The target was a Bradyrhizobium HicB family antitoxin, from a type II toxin-antitoxin system: MRYQVLIDDNFHYQDESERVKHGVFATPEEAVAACRSIVDEYLTDAFKPGMTADALFESYTLFGEDPFIVPDGPGDATIKFSAWDYARQRCAEIPAV

The starting design was a minibinder of 84 residues: SSKELKKLIKKAKKEIKKINAEPRSKVRFTGDKYTVYVLAGEDRKGRKEKKINVRRNVNGKKEYLGSVINPTDKEIDELLKKLQ

This is the structural model for those sequences.
Amino acid sequence: MRYQVLIDDNFHYQDESERVKHGVFATPEEAVAACRSIVDEYLTDAFKPGMTADALFESYTLFGEDPFIVPDGPGDATIKFSAWDYARQRCAEIPAV
Amino acid sequence: SSKELKKLIKKAKKEIKKINAEPRSKVRFTGDKYTVYVLAGEDRKGRKEKKINVRRNVNGKKEYLGSVINPTDKEIDELLKKLQ
Repeated sequence: MRYQVLIDDNFHYQDESERVKHGVFATPEEAVAACRSIVDEYLTDAFKPGMTADALFESYTLFGEDPFIVPDGPGDATIKFSAWDYARQRCAEIPAV
Repeated sequence: SSKELKKLIKKAKKEIKKINAEPRSKVRFTGDKYTVYVLAGEDRKGRKEKKINVRRNVNGKKEYLGSVINPTDKEIDELLKKLQ
């Protein structure tokens, strides 16, 4: 079974012509980990001491990347992952450390 | 109201001409019903772009209404008319 990760760009929100193929993964766990890494990379780069969780999340919704997982073949299960939900959770965690 | 959005867009027209994409810039104009962002950024391909992004303020959230990338003044006016 194969899981493809695609990336939409929040700066080009709702513009599928800017969509990028990121990679294909053998397991759902690997695909989810890849998506989380993409979001974490943005948040870590964008975070500055003193930013609130809300400010960091707003930055993500404007400039961040929106990775998502599609099945690579017929009959593959849909993986439930939301980059924006994950980013929201991480934005609450990062300023606390 | 349409009057508030026109006022915010007028501010955005001035700001987009001077905003700098190093590597990202955001200027926010917030009213009661609308928030207008003027954005400058650089994508993975190194393209430097500017954007006006309009959201509606609803119950403490900012919901997307529309946007325009690298706009002329005419395109900004067209966005304003579309959202009214």

The site on the target combined a loop bearing Phe11, His12 and Tyr13 with a helical surface bearing Leu62 and Phe63. Around these largely aromatic and nonpolar side chains lay the acidic Asp9, Glu18, Asp45, Glu58 and Glu65. The binder met them mainly with side chains from four strands.

All structures and binding effects described here were predicted by computation, not measured at the bench. Each mutant carried several swaps in the binder and was compared with the template, the best design up to that point.

## Mutant 1

Lys50→Ile/Ile69→Val weakened predicted binding relative to the starting design. Binder position 50 only grazed target Phe11 with either side chain. On the fourth strand, valine still rested against target His12, as isoleucine had. Being a carbon smaller, it may have fitted less snugly, but the contacts showed no clear cause.

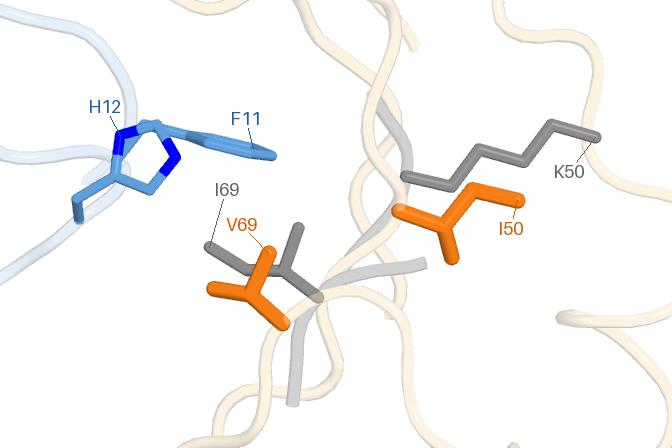
Ile69→Val and Lys50→Ile beside target Phe11 and His12, with old side chains in gray, new ones in orange and target residues in blue. These views use one predicted model apiece and draw its polar contacts as dashes; the description keeps to bonds found in a majority of the models.

## Mutant 2

Lys26→Met/Asp43→Asn increased predicted affinity. On the binder's first strand, Lys26 had formed a salt bridge with target Glu58 and leaned on Leu62. Methionine gave these up and lay against target Phe63, a suitable partner for a flexible, nonpolar side chain. On the second strand, Asp43 had held a negative charge close to target Glu18, whereas the neutral asparagine only brushed target Asp9 and His12. Better packing, relief of repulsion or both could explain the gain. This mutant became the template.

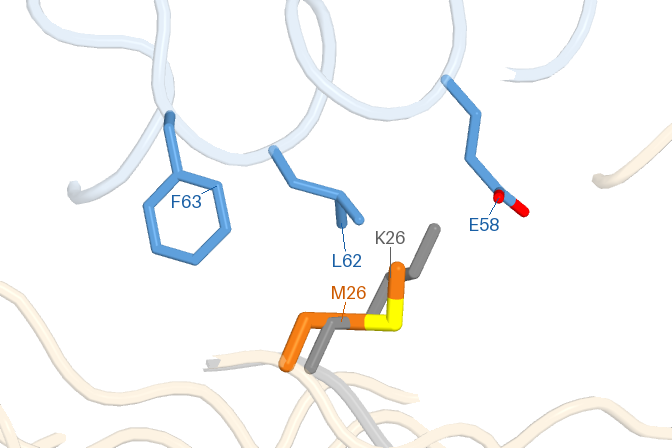
Lys26→Met with target Glu58, Leu62 and Phe63.

## Mutant 3

Arg24→Asn/Ser25→Ile/Arg28→His gave a poorer predicted binder. Binder position 24 kept its contact with target Phe63 but lost its salt bridge to Asp45, and position 25 stayed at the fringe. Binder Arg28 had paired with target Glu58, while the shorter, mostly neutral histidine found no lasting partner. Elsewhere, binder Asn43 gained a hydrogen bond to target Glu18 and binder Glu49 settled against target His12, apparently too little to offset the lost charge pairing.

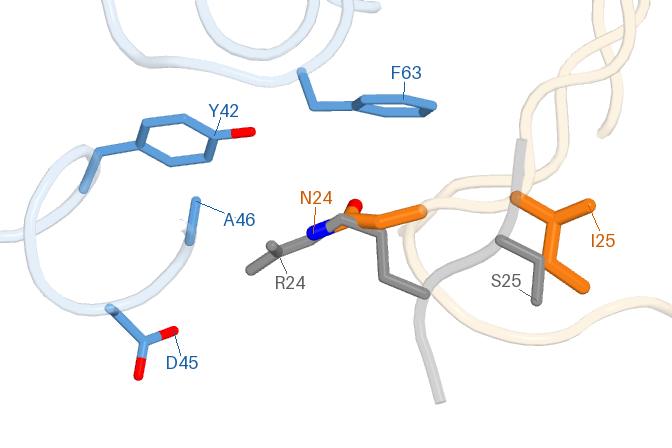
Arg24→Asn and Ser25→Ile with target Tyr42, Asp45, Ala46 and Phe63.

## Mutant 4

Arg24→Leu/Lys50→Met/Arg55→Asn left predicted binding about the same, and the template was retained. Leucine preserved packing against target Phe63 without the bridge to Asp45, and methionine remained marginal to target Phe11. Asparagine lost the hydrogen bond to target Thr61 and the contact with Leu62 that binder Arg55 had made. Target Glu18 also lost its bridge to binder Arg47, while its backbone gained a hydrogen bond from binder Arg44. Either the lost contacts mattered little in this setting, or other changes compensated.

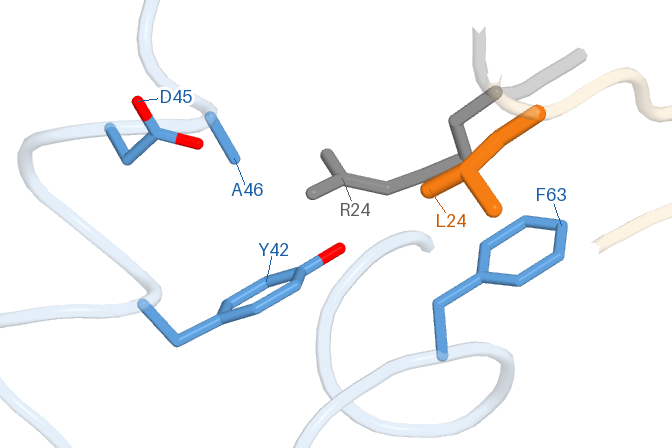
Arg24→Leu with target Tyr42, Asp45, Ala46 and Phe63.

## Mutant 5

With Arg28→Val/Ile69→Asp, predicted affinity fell sharply. Valine could not replace arginine's salt bridge to target Glu58, and aspartate hardly met target His12, where isoleucine had packed. Binder Met26 picked up a contact with target Leu62. Both swaps made the binder more negative opposite an acidic site, which probably added to the cost.

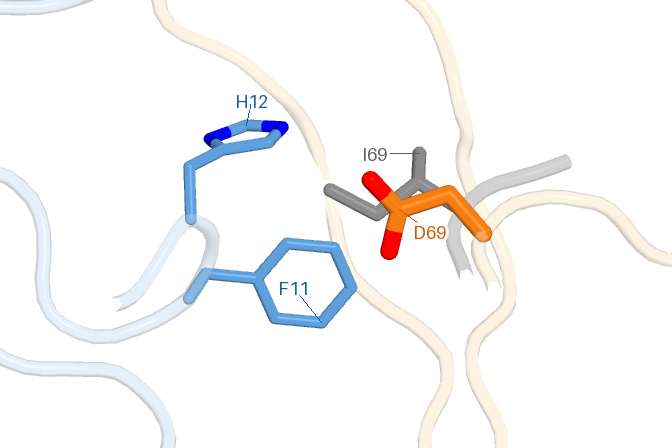
Ile69→Asp with target Phe11 and His12.

## Mutant 6

Gly41→Arg/Glu49→Arg/Lys62→His strengthened predicted binding. Gly41, on the binder's second strand, had made no stable contact. Arginine there reached target Asp9 for a salt bridge and lay against Phe11 and Phe63. On the third strand, Arg49 kept glutamate's packing against target Phe11 and its hydrogen bond to His12, then added packing against His12 and a bridge to Glu18. Binder Lys62 had paired with target Glu58, which histidine only skimmed.

Arginine plausibly suited this region because its long side chain can lie along aromatic rings while its charged tip reaches a carboxylate. No swap was tested alone, and all three passed into the new template.

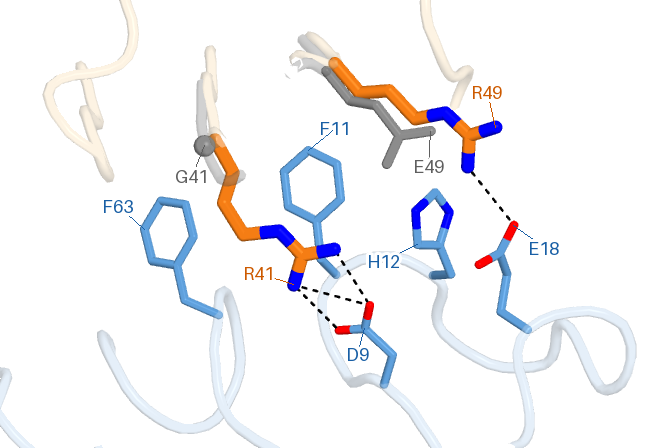
Glu49→Arg and Gly41→Arg with target Asp9, Phe11, His12, Glu18 and Phe63.

## Mutant 7

Leu39→Phe/Arg44→Thr was far inferior by the score. In the template, binder Leu39 had nestled among target Phe11, Leu62 and Phe63, and Arg44, in a binder loop, had paired with target Glu65. The mutant could not be placed reliably on the target, so its contacts were unknown. Crowding by the larger ring and loss of the charge pair were both possible causes.

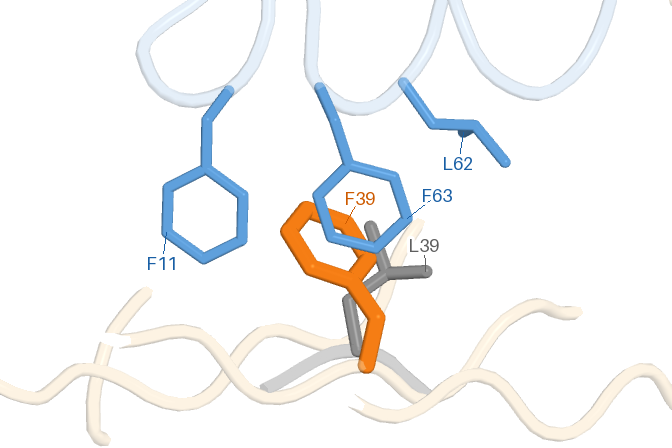
Leu39→Phe laid onto the template's pose, with target Phe11, Leu62 and Phe63.

## Mutant 8

Arg28→Asn/Arg41→Phe made predicted binding much weaker. Phenylalanine still packed against target Phe11 and Phe63 but could not pair with Asp9, and asparagine lost hold of target Glu58. Binder His62 gained a hydrogen bond to that glutamate, while binder Ile69 slipped off target Phe11. The result suggested that packing and a hydrogen bond were poor substitutes for the arginines' charges.

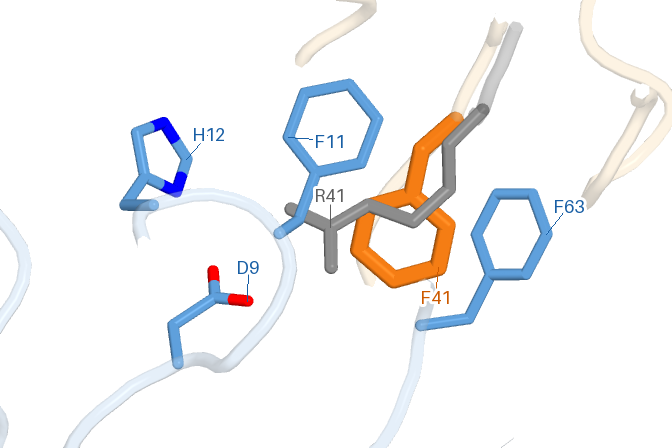
Arg41→Phe with target Asp9, Phe11, His12 and Phe63.

## Mutant 9

Arg47→Lys/Lys51→Thr caused a large decrease in predicted affinity. Both swaps lay on the binder's third strand. Lys47 kept arginine's charge but not its bridge to target Glu18. Thr51 still touched target Phe11 but lacked lysine's hydrogen bond to that residue's backbone. Binder Arg24 also left target Tyr42, and binder Ile69 left target Phe11. Both new side chains may simply have been too short to reach the old polar partners.

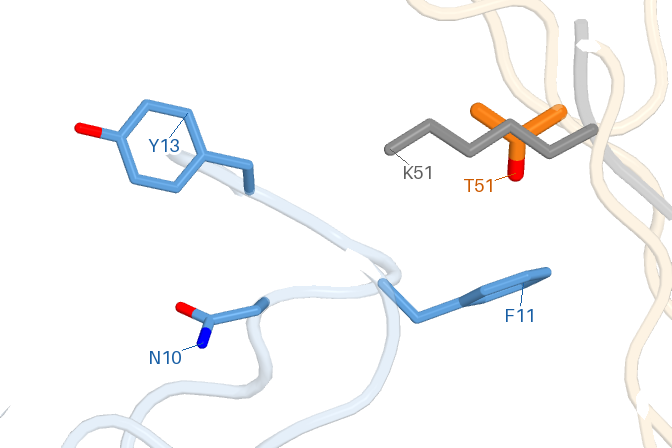
Lys51→Thr with target Asn10, Phe11 and Tyr13.

## Mutant 10

Met26→Asn/Arg28→His/Arg41→Tyr was a much poorer predicted binder. Asparagine stayed against target Phe63, and tyrosine against target Phe11 and Phe63, but the arginines' bridges to target Glu58 and Asp9 disappeared. Binder Arg49 also lost its hydrogen bond to target His12, and binder Ile69 its contact with target Phe11. As in mutant 8, the missing charges offered a likely explanation, though their separate costs were unknown.

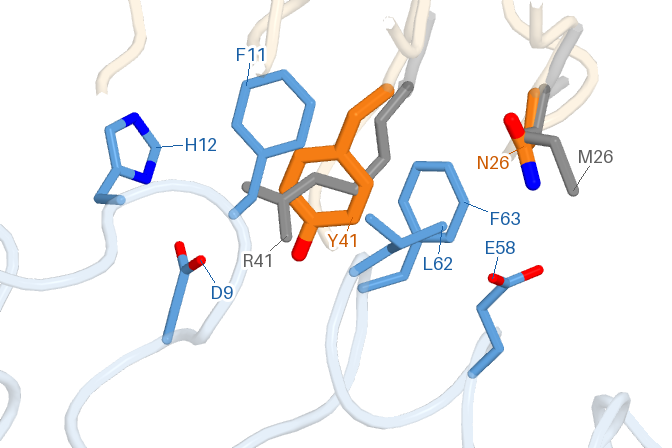
Arg41→Tyr and Met26→Asn with target Asp9, Phe11, His12, Glu58, Leu62 and Phe63.

## Mutant 11

After Ala40→Asp/Arg47→Tyr/Ile69→Ser, predicted binding was far weaker. Previously, binder Ala40 had grazed target Phe63, Arg47 had paired with target Glu18, and Ile69 had covered target Phe11 and His12. No dependable model of the new complex emerged. Adding an acid, removing a positive charge and shrinking a nonpolar side chain could each have contributed.

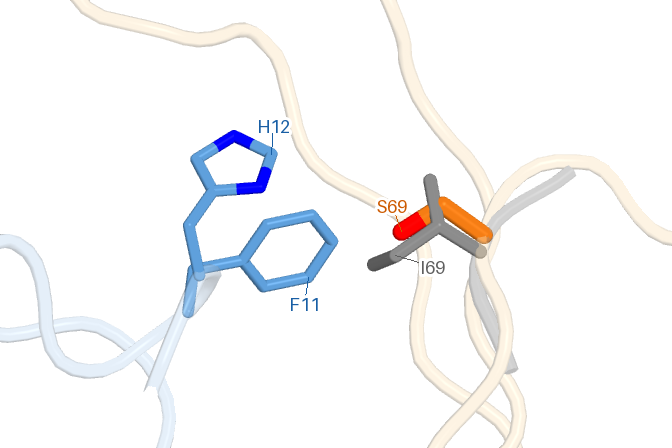
Ile69→Ser with target Phe11 and His12.

## Mutant 12

Tyr37→Phe/Lys51→Tyr/Tyr64→Trp scored far below the template. Binder Tyr37 had packed against target Glu58 and Leu62 and hydrogen-bonded to that glutamate, a bond that phenylalanine has no hydroxyl to make. Binder Lys51 had bonded to the backbone of target Phe11, and binder Tyr64 had rested on target Tyr13. Bulkier rings may have fitted these two positions poorly, but the mutant's placement was too uncertain to tell.

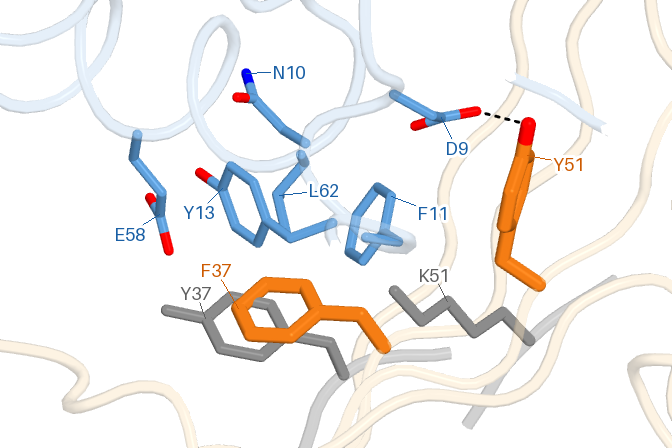
Lys51→Tyr and Tyr37→Phe with target Asp9, Asn10, Phe11, Tyr13, Glu58 and Leu62.

## Mutant 13

Arg24→Asn/Ser25→Ile/Tyr37→Trp greatly decreased predicted affinity, and no reliable binding arrangement was found. Binder Arg24 had contacted target Tyr42, Asp45 and Phe63, while Ser25 had been peripheral. Tryptophan may have been unable to reproduce tyrosine's fit against target Glu58 and Leu62. The first two swaps had also appeared in mutant 3, on a different template, so tryptophan could not take all the blame.

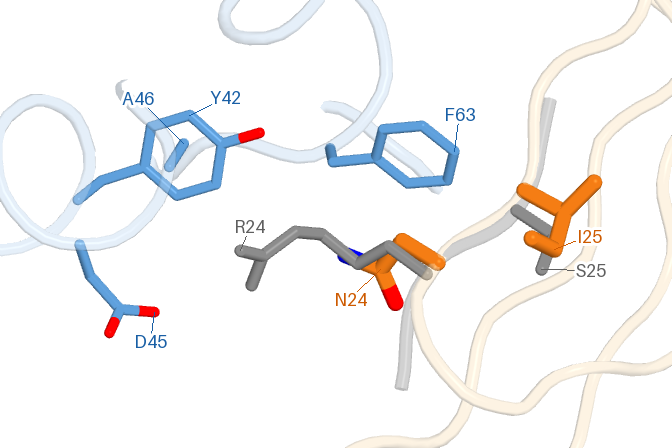
Arg24→Asn and Ser25→Ile beside target Tyr42, Asp45, Ala46 and Phe63.

## Mutant 14

Ser1→Gly/Tyr37→Asp/Lys50→Pro produced a far poorer predicted binder, whose contacts could not be assigned with confidence. Binder Ser1 had had no regular partner, and Lys50 had only brushed target Phe11. Aspartate probably put a like charge near target Glu58, where tyrosine had offered a hydrogen bond. Proline, which lacks a backbone amide hydrogen, may also have disrupted the binder's third strand.

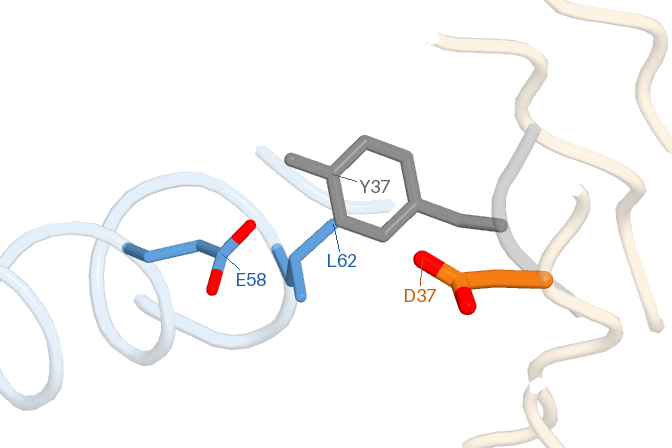
Tyr37→Asp with target Glu58 and Leu62.

## Mutant 15

With Ser25→Ala/Arg41→Lys/Lys51→Leu, predicted binding was much weaker. Alanine stayed at the edge of target Phe63, and lysine reproduced arginine's contacts with target Asp9, Phe11 and Phe63. Leucine packed against target Phe11 but lost the backbone hydrogen bond, as threonine had in mutant 9, which suggested that this bond mattered. However, binder Arg47, Arg55 and Ile69 also lost contacts with target Glu18, Leu62 and Phe11, respectively.

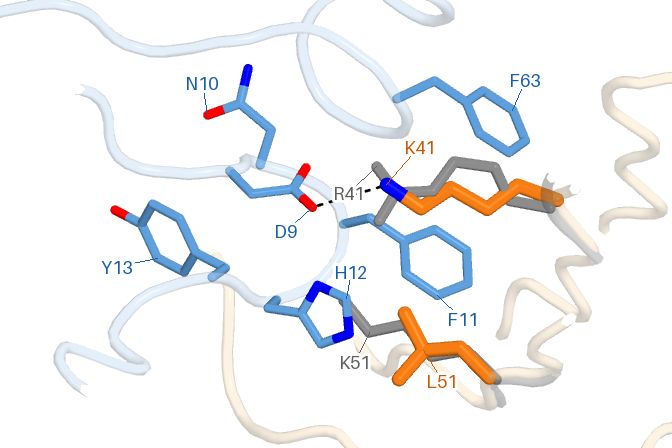
Arg41→Lys and Lys51→Leu with target Asp9, Asn10, Phe11, His12, Tyr13 and Phe63.

## Mutant 16

Tyr37→Leu/Arg41→Lys/Arg47→Lys was greatly inferior by the score. Leucine retained tyrosine's contact with target Leu62 but none with Glu58. Binder Lys41 kept arginine's partners and added a hydrogen bond to the backbone of target Phe63, while Lys47 again failed to hold target Glu18. Binder Arg55 left target Thr61 and Leu62 to pair with Glu58, and binder Ile69 lost target Phe11. Net charge was unchanged, so side-chain shape and hydrogen-bond geometry were the likelier causes.

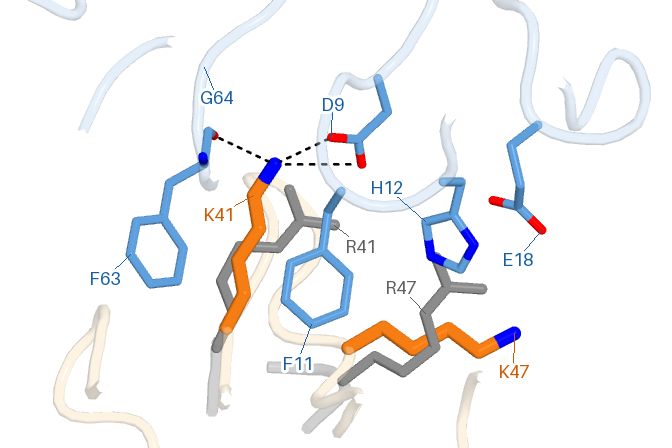
Arg41→Lys and Arg47→Lys with target Asp9, Phe11, His12, Glu18, Phe63 and Gly64.

## The final design

Mutant 6 was the best design overall and a far better predicted binder than the start, with a confidently modelled interface. It carried Lys26→Met/Asp43→Asn from mutant 2 together with Gly41→Arg/Glu49→Arg/Lys62→His.

Its sequence was: SSKELKKLIKKAKKEIKKINAEPRSMVRFTGDKYTVYVLARENRKGRKRKKINVRRNVNGKHEYLGSVINPTDKEIDELLKKLQ

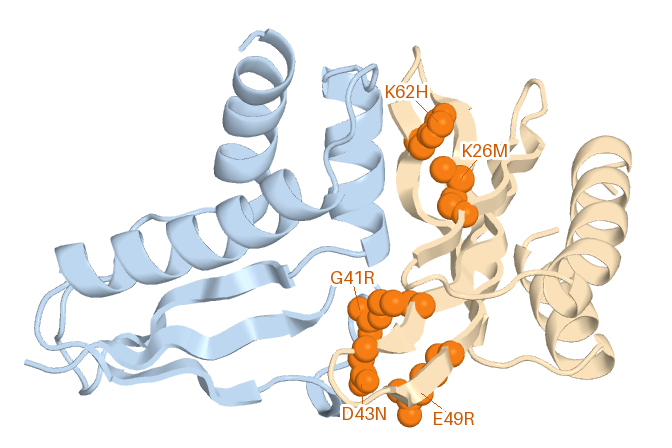
The final complex, with the target in pale blue, the binder in pale orange and side chains that differ from the start as orange spheres.

## What the target wanted

The predictions favored a binder that covered the target's aromatic and nonpolar side chains while pairing with the surrounding acids. Because swaps always came in groups, each position's role remained an inference. Nonpolar side chains supplied much of the cover: binder Leu39 against target Phe11, Leu62 and Phe63, Met26 against target Phe63, and Ile69 against target Phe11 and His12. Binder Tyr64 extended it to target Tyr13.

Arginine was favored at binder positions 41 and 49, where it combined aromatic packing with bridges to target Asp9 and Glu18. It was also favored at 28, facing target Glu58, and less certainly at 44 and 47, facing target Glu65 and Glu18. Binder Tyr37 and Lys51 each joined packing to a hydrogen bond, to target Glu58 and the Phe11 backbone respectively, and every mutant that replaced either had far weaker predicted binding. Binder positions 24 and 55 appeared more tolerant.

The predictions argued against acidic side chains facing this site, extra bulk at binder positions 37 and 39, smaller or polar residues at 69, and proline within a strand. Positive charge alone was not enough: predicted binding improved in the mutants that gave up binder Lys26 and Lys62, and fell in those with lysine in place of arginine at 41 or 47. The favored side chains had the length and shape to reach a particular partner on the target.